Tuning a nanobody against a peptidoglycan recognition protein

The target, a peptidoglycan recognition family protein from Bacilli (possibly one domain of it): MFEQRGYSTSSGNPRGVVIHDTGNENSTISSEVSYMKQNYSSTRVFVHTFIDNQQIINIADTKYMAEGAGPYANPYFVQFEMPHEYTAASFANQLGNAAYYTAYILKQNNLPVTKGTKDGGGTVWTHAMISNYLGGTDHEDPISYWSTAARKLFGTTYNINNFVELVQAYYNQM

The starting nanobody: QVQLVESGGGLVQAGGSLRLSCAASGSISRFLVTGWYRQAPGKQRELVAAIFRVSSPGYADSVKGRFTLSRDNAKNTVYLQMNSLKPEDTAVYYCNVITGNEYWGQGTQVTVSS

Predicted structure:
């Protein structure tokens, strides 16, 4: 069981979302979920949710903080992992599911859709942005996953600006 | 179920232009990806151009600068403007949509003569 600790926000609710990719090639969402559950006792690392092209799997209650992005993010954000996709359809559907989930979390917590900023504001963050803007962690996900998949599968780029626009599109329809 | 109907194919001389259209039965503003693929005789189907719902279009290297993908959300239609056509662009062109499932049109023939 994952340890349950409250958020450090004044409301007791999360103030946004942090996006990760798993970094593993050819792994499945089920194997990633199993790995995190089985290894928590030694790693003490977990996220709330895993999202692939077909499923949104919540493994920890979003009422409590996760432990996936270091001390300056963990007490404030809902966190999810994106296992890698390798086809045009699966990558596109995963991005759709991830953006929908992000919009859902933000709407449920009465938060707007805004990109994370260097001063620490904003509601939608990648792990890379936590590392670069807040510190306490040193991961750059999902930058290379998104850029590599978008280039290989669609001949284009994909970054946090694209993702935030997709989140906003779903949010406006909720 | 999304239905896609391509039109605008035909015979054109090298250096000419064609505009392909793809009419969709659903609201294209809500599709995750819309695009065009092509298949020449004896070859694998290959990406030509694609656009994410909220991003700029991407293009295969062989068509960059010559082809332009655009969409008209009000008409639920996606376009491929093909300029400076070459004989190697000869293929059947297929409209493609990703929105939970993947959907394909029946294809439209483009033939570029030398």
């Amino acid at each position: 069981m994952f340890e349950q600790r409250g958020y450090s926000t004044s409301s007791g609710n999360p103030r946004g979302v942090v996006i990760h990719d798993t970094g593993n090639e050819n792994s499945t969402i089920s194997s990633e979920v199993s790995y995190m559950k089985q290894n928590y006792s030694s790693t003490r690392v977990f996220v709330h949710t895993f999202i692939d092209n077909q499923q949104i799997i919540n493994i920890a209650d979003t009422k409590y903080m996760a432990e996936g992005a270091g001390p300056y993010a963990n007490p404030y954000f809902v966190q999810f992992e994106m296992p890698h996709e390798y086809t045009a359809a699966s990558f596109a559907n995963q991005l759709g599911n991830a953006a929908y989930y992000t919009a859902y979390i933000l709407k449920q917590n009465n938060l707007p859709v805004t990109k994370g900023t260097k001063d620490g504001g904003g509601t939608v963050w990648t792990h890379a942005m936590i590392s670069n803007y807040l510190g306490g962690t040193d991961h750059e996900d999902p930058i290379s996953y998104w850029s590599t998949a978008a280039r290989k599968l669609f001949g284009t780029t994909y970054n946090i600006n694209n993702f935030v626009e997709l989140v906003q599109a779903y949010y406006n329809q909720m | 179920q999304v239905q896609l109907v391509e039109s605008g194919g035909g015979l054109v001389q090298a250096g000419g232009s064609l505009r392909l259209s793809c009419a969709a039965s659903g609201s294209i503003s809500r599709f995750l990806v819309t695009g065009w693929y092509r298949q020449a005789p004896g070859k694998q189907r290959e990406l030509v151009a694609a656009i994410f719902r909220v991003s700029s279009p991407g293009y295969a290297d062989s068509v960059k600068g010559r082809f332009t993908l655009s969409r008209d959300n009000a008409k639920n239609t996606v376009y491929l403007q093909m300029n400076s056509l070459k004989p190697e662009d000869t293929a059947v062109y297929y409209c493609n949509v990703i929105t939970g499932n993947e959907y394909w049109g029946q294809g439209t023939q483009v033939t570029v003569s030398s």

The site combines target helices, bearing Ala88 to Gly96, Phe154 and Asn162 to Gln173, with a loop running from Gly155 to Tyr158. Numbering is sequential along each chain, with no antibody scheme. All structures and binding effects here are model predictions, not experimental results.

Each variant is built on the best design so far and compared with it. Mutated residues always belong to the binder, and the residues they touch belong to the target.

Problem: In CDR2, Val54 packs against Glu165 and Leu166, while Gly58 grazes Phe154, Gly155 and Thr156. What does Val54Ile/Gly58His do?

Solution: Predicted affinity falls sharply, and the complex has no reliable pose. Both mutations add bulk, and there may be little room for a side chain at 58.

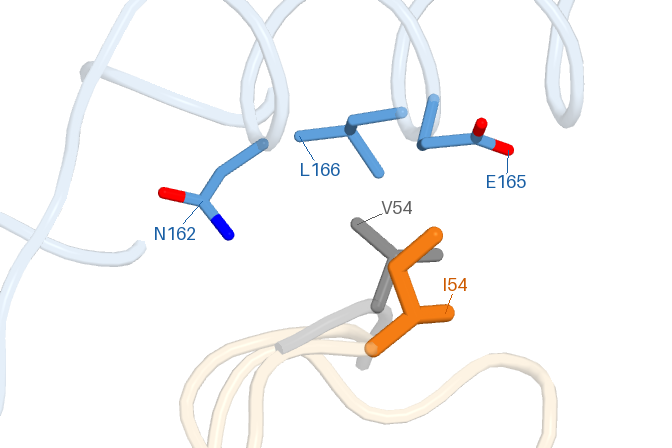
Val54Ile near target Asn162, Glu165 and Leu166, overlaid on the earlier pose, with the old side chain gray, the new one orange and the target blue. These views use one predicted model apiece and draw its polar contacts as dashes; the discussion ignores those that don't recur across predictions.

Problem: Ser55 in CDR2 brushes Asn162, and Gly100 in CDR3 hydrogen-bonds to Asn93 through its backbone. How does Ser55Lys/Gly100Ala fare?

Solution: Predicted affinity drops steeply, with no dependable pose. Lysine may be too long for position 55, though its effect cannot be separated from the alanine's.

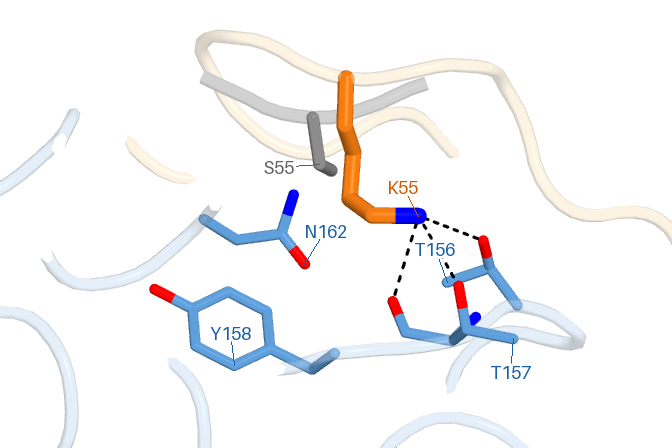
Ser55Lys beside target Thr156, Thr157 and Asn162.

Problem: Arg53 in CDR2 rests on Leu166, Gly58 skims the target loop, and Tyr59 lightly touches Phe154 and Gly155. What follows from Arg53Leu/Gly58Tyr/Tyr59Lys?

Solution: Predicted affinity falls a long way, and the binder's placement is uncertain. Crowding at 58 is again a plausible cause.

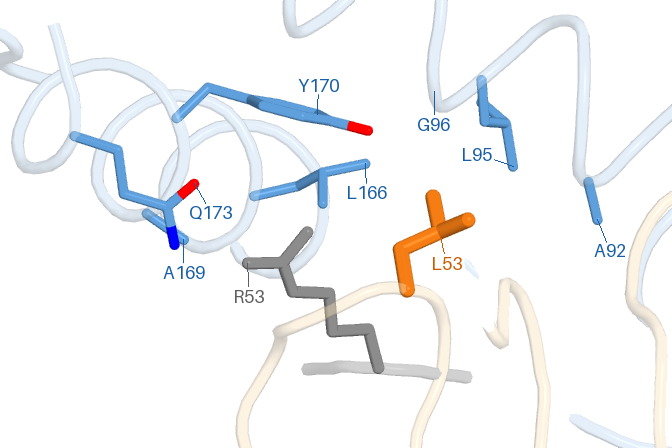
Arg53Leu near target Leu166, Ala169 and Tyr170.

Problem: Ser55 and Tyr59 make only glancing contacts, with Asn162 and with Phe154 and Gly155 respectively. What about two positive charges, Ser55Arg/Tyr59Lys?

Solution: The fall in predicted affinity is large. Arg55 only grazes Glu165 and Gln168, and Lys59 finds no steady partner. Binder Phe52 gains target Ala150, but binder Val54 loses its packing on Glu165, suggesting that CDR2 shifts.

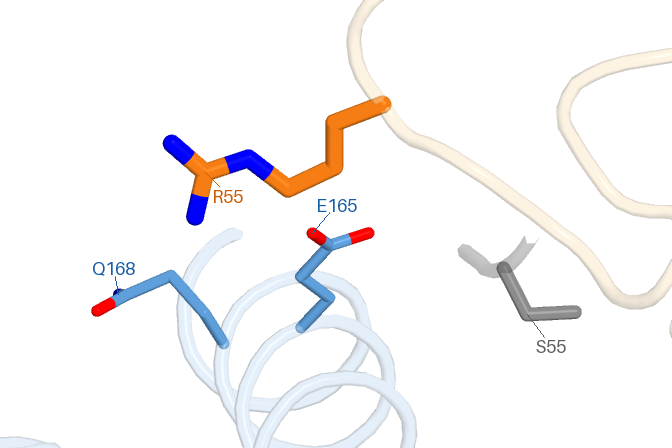
Ser55Arg with target Glu165 and Gln168, the old binder overlaid on the new pose.

Problem: Pro57 and Gly58 just touch the target loop at Thr156, while Ile98 in CDR3 packs against Ala88, Ala89, Ala92 and Phe154. Where does Pro57Val/Gly58Arg/Ile98Ser lead?

Solution: Predicted affinity plunges, and no trustworthy pose emerges. Replacing proline and glycine may reshape CDR2, and serine is probably a poor match for that nonpolar patch.

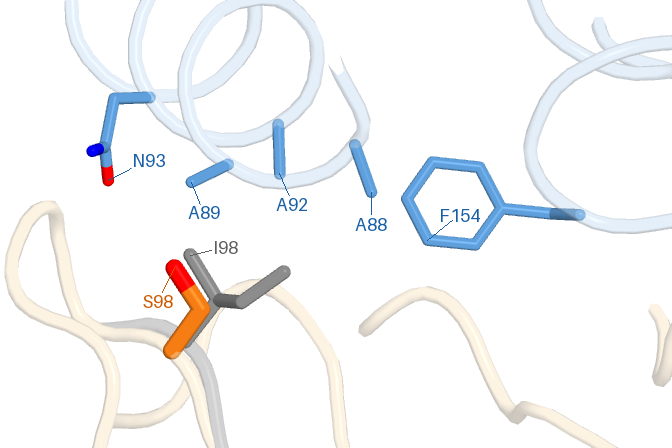
Ile98Ser near target Ala88, Ala89, Ala92 and Phe154, overlaid on the earlier pose.

Problem: The backbone of Ser56 in CDR2 hydrogen-bonds to Thr156, and Tyr59 brushes Phe154 and Gly155. What happens with Ser56Arg/Tyr59Asp?

Solution: Predicted affinity falls. Arg56 loses the hydrogen bond and merely grazes Thr156, while Asp59 just reaches Gly155. A looser hold on the target loop is the likely cost.

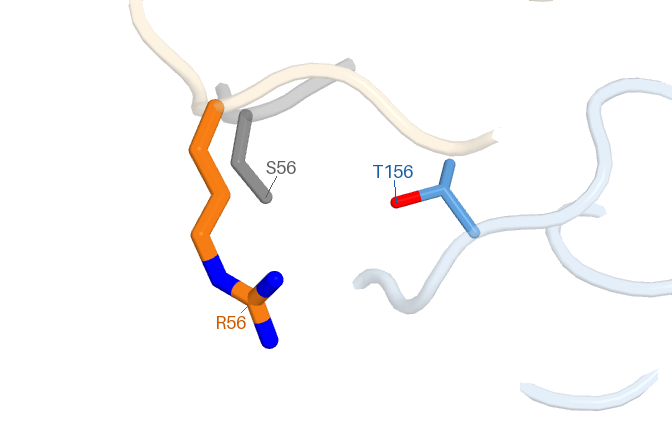
Ser56Arg beside target Thr156.

Problem: Phe52 in CDR2 nestles among Phe91, Leu95, Phe154, Thr156 and Tyr158, and Gly100 bonds to Asn93. How does Phe52Tyr/Gly100Asp compare?

Solution: Predicted affinity is far lower, with no credible pose. Burying a hydroxyl in a largely hydrophobic pocket could be costly, although the aspartate may also contribute.

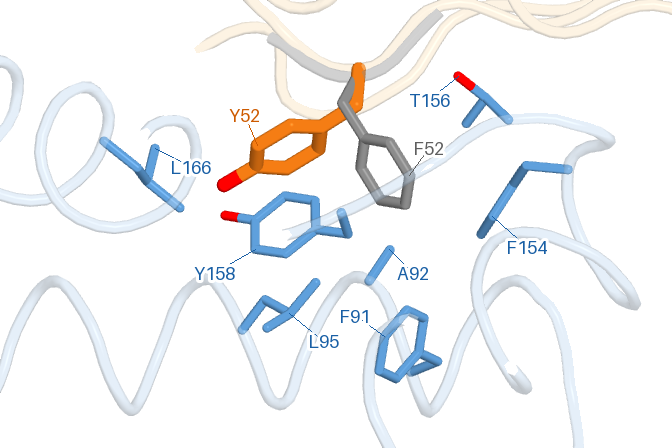
Phe52Tyr among target Phe91, Leu95, Phe154 and Tyr158, overlaid on the earlier pose.

Problem: Leu32 in CDR1 lies against Gly96, and Ser56 makes its backbone bond to Thr156. What comes of Leu32Phe/Ser56Glu?

Solution: Predicted affinity falls heavily. Yet Phe32 adds packing on Leu166 and Tyr170, and Glu56 keeps the backbone bond, so the contacts do not explain the loss.

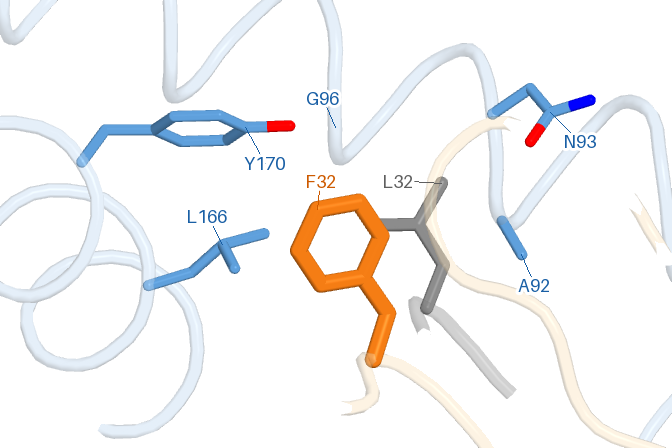
Leu32Phe with target Gly96, Leu166 and Tyr170.

Problem: Arg30 in CDR1 grazes Gln173, Arg53 packs against Leu166, and Tyr59 skims Phe154 and Gly155. What is the effect of Arg30Ser/Arg53Asn/Tyr59His?

Solution: Predicted affinity declines. Ser30 has no steady contact, Asn53 hardly reaches Leu166, and His59 keeps tyrosine's light touch. Binder Ser55 gains a hydrogen bond to Asn162, but binder Phe52 loses Leu95, and binder Lys64 sits near the similarly charged target Arg151. Lost packing and repulsion may outweigh the new bond.

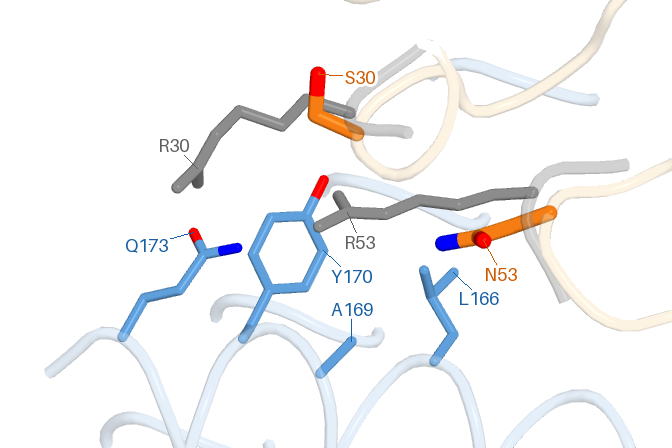
Arg53Asn and Arg30Ser near target Leu166 and Gln173.

Problem: Phe52 fills the pocket by Phe91, Leu95 and Tyr158, and Ile98 covers Ala88, Ala89, Ala92 and Phe154. What does Phe52Leu/Ile98Phe bring?

Solution: A large drop in predicted affinity follows. Leu52 packs against Ala92, Phe154 and Tyr158, and Phe98 against Ala89 and Asn93. Binder Ser56 gains a hydrogen bond to Thr156, but binder Gly100 loses its bond to Asn93. The ring at 98 may displace CDR3, though neither mutation is tested alone.

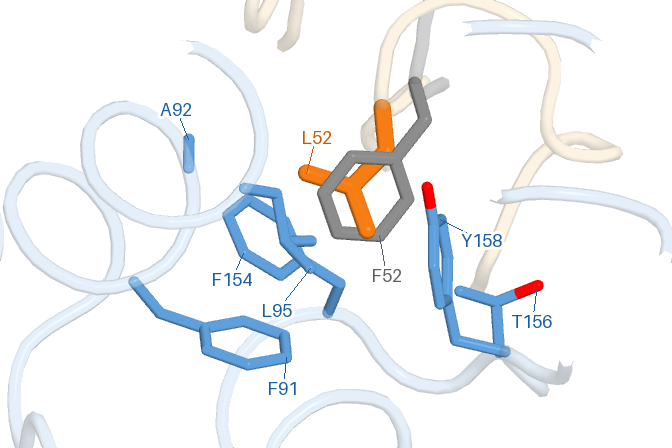
Phe52Leu among target Ala92, Phe154 and Tyr158.

Problem: Val33 in CDR1 packs against Phe154, Tyr59 brushes it, and Gly100 bonds to Asn93. How does Val33Trp/Tyr59Phe/Gly100Pro turn out?

Solution: Predicted affinity falls steeply, and the pose is unreliable. Tryptophan could crowd Phe154, and proline has no backbone NH to donate a hydrogen bond.

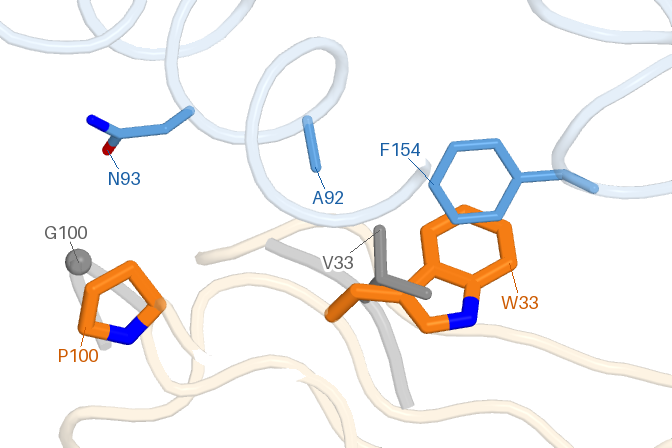
Val33Trp and Gly100Pro near target Phe154 and Asn93.

Problem: Leu32 meets Gly96, Arg53 meets Leu166, and Tyr59 grazes Phe154 and Gly155. What about Leu32Ala/Arg53Gln/Tyr59Arg?

Solution: Predicted affinity ends up much lower. Ala32 and Gln53 lose steady contact, and Arg59 only skims the same residues as tyrosine. Binder Phe31 now packs against Leu166 and Tyr170, apparently too little to replace what the shorter side chains give up.

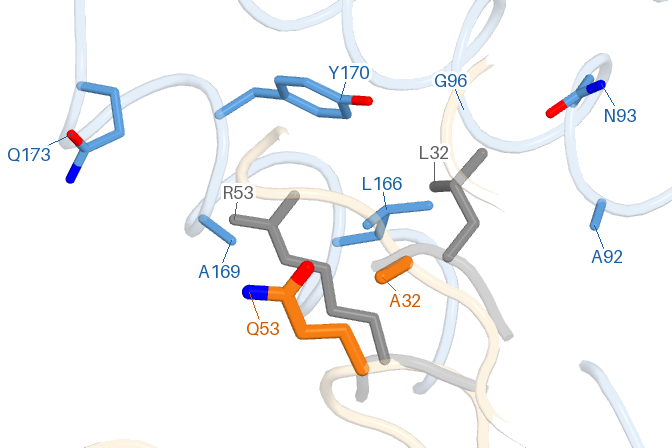
Arg53Gln and Leu32Ala near target Leu166 and Gly96.

Problem: Val33 and Ile98 both press on Phe154, with Ile98 also covering Ala88, Ala89 and Ala92. What does Val33Ile/Ile98Ala do?

Solution: Predicted affinity sinks sharply, leaving no convincing pose. Alanine probably leaves a gap at 98, and position 33 may have no space for extra bulk.

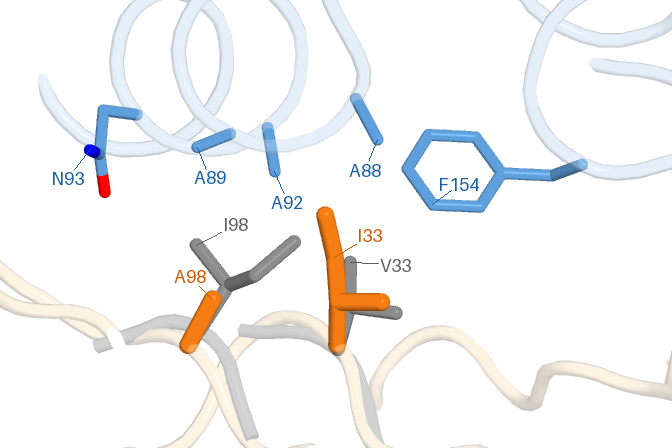
Ile98Ala and Val33Ile near target Ala89, Ala92 and Phe154, overlaid on the earlier pose.

Problem: Val54 packs against Glu165 and Leu166, while the backbones of Ser56 and Gly100 bond to Thr156 and Asn93 respectively. How does Val54Asn/Ser56Thr/Gly100Tyr fare?

Solution: Predicted affinity rises, and this replaces the starting nanobody as the best design so far. Asn54 hydrogen-bonds to Asn162 and packs against it and Glu165. Thr56 keeps the backbone bond and adds another to Thr156. Tyr100 keeps its backbone bond, packs against Asn93 and hydrogen-bonds to Asn97. All three seem suited to these polar neighbours, so none can take sole credit.

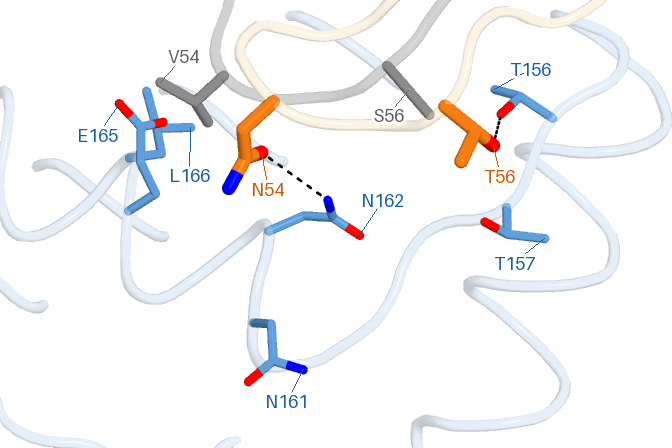
Val54Asn and Ser56Thr with target Asn162, Glu165 and Thr156.

Problem: Phe52 now contacts Phe91, Leu95, Ala150, Phe154, Thr156 and Tyr158, and Asn54 bonds to Asn162. What follows from Phe52Leu/Asn54Ser?

Solution: Predicted affinity rises, and both mutations are carried forward. Leu52 packs against Ala92, Leu95, Phe154 and Tyr158, while Ser54 forms hydrogen bonds with Asn162 that involve both backbones. In the binder, Arg53 gains packing on Leu166 and Ser55 bonds to Thr156 and the Thr157 backbone, though Leu32 loses Leu166 and Ile98 loses Ala92 and Phe154. Smaller side chains may let CDR2 settle closer. Phe52Leu accompanied a large predicted loss earlier, so its company evidently matters.

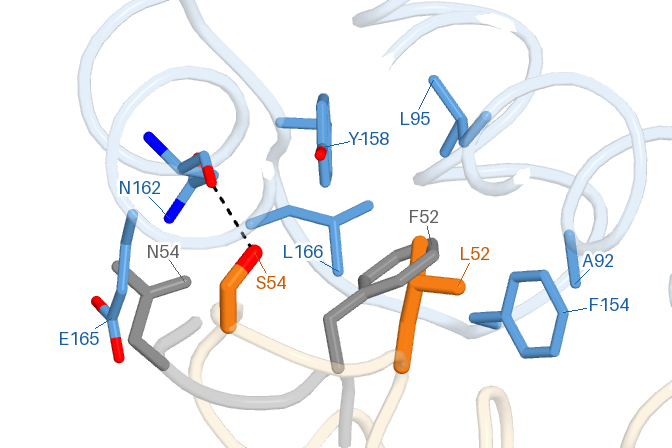
Phe52Leu and Asn54Ser with target Leu95, Phe154, Tyr158 and Asn162.

Problem: Ser55 hydrogen-bonds to Thr156 and the Thr157 backbone, and Thr56 also bonds to Thr156. What happens with Ser55Tyr/Thr56Ser?

Solution: Predicted affinity falls substantially, so neither mutation is kept. Tyr55 packs against Thr156 and Asn162 without serine's hydrogen bonds, and Ser56 only grazes Thr156. Binder Leu52 loses Ala92 and Leu95, and binder Ser54 loses its backbone bond to Asn162. The bulky ring may pry CDR2 away.

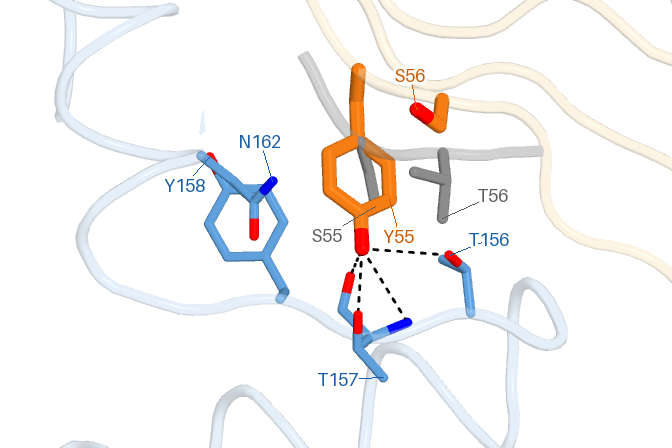
Ser55Tyr and Thr56Ser near target Thr156, Thr157 and Asn162.

The best design overall carries Phe52Leu/Val54Ser/Ser56Thr/Gly100Tyr. Its predicted affinity is far above the starting nanobody's, and its interface is modelled with confidence.

The final sequence: QVQLVESGGGLVQAGGSLRLSCAASGSISRFLVTGWYRQAPGKQRELVAAILRSSTPGYADSVKGRFTLSRDNAKNTVYLQMNSLKPEDTAVYYCNVITYNEYWGQGTQVTVSS

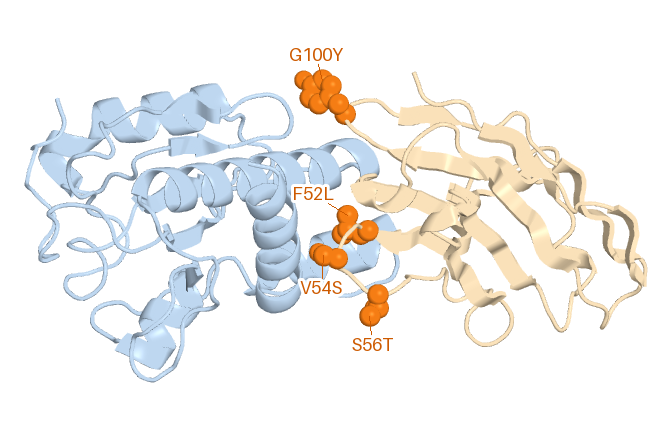
The final complex, with the target pale blue, the binder pale orange and the changed side chains as orange spheres.

For this target, the predictions favor a hydrophobic core flanked by hydrogen bonds. Binder Val33, Leu47, Ala50 and Leu52 gather around target Phe154, with Leu52 also reaching Ala92, Leu95 and Tyr158. Medium-sized aliphatic side chains at binder 32 and 98 cover the helix at Ala89 to Asn93. Small hydroxyl-bearing residues at binder 54, 55 and 56 suit target Asn162, Thr156 and Thr157. Binder Arg53 packs against Leu166, Arg30 bonds to Gln173, and the backbones of Tyr59 and Tyr100 bond to Gly155 and Asn93.

The predictions disfavor long or bulky side chains at binder 55, 56 and 58, extra bulk at 33, a hydroxyl-bearing ring at 52, and replacing Leu32, Arg53, Tyr59 or Ile98. Since every variant combines mutations, these are patterns across variants, and no single position's effect is isolated.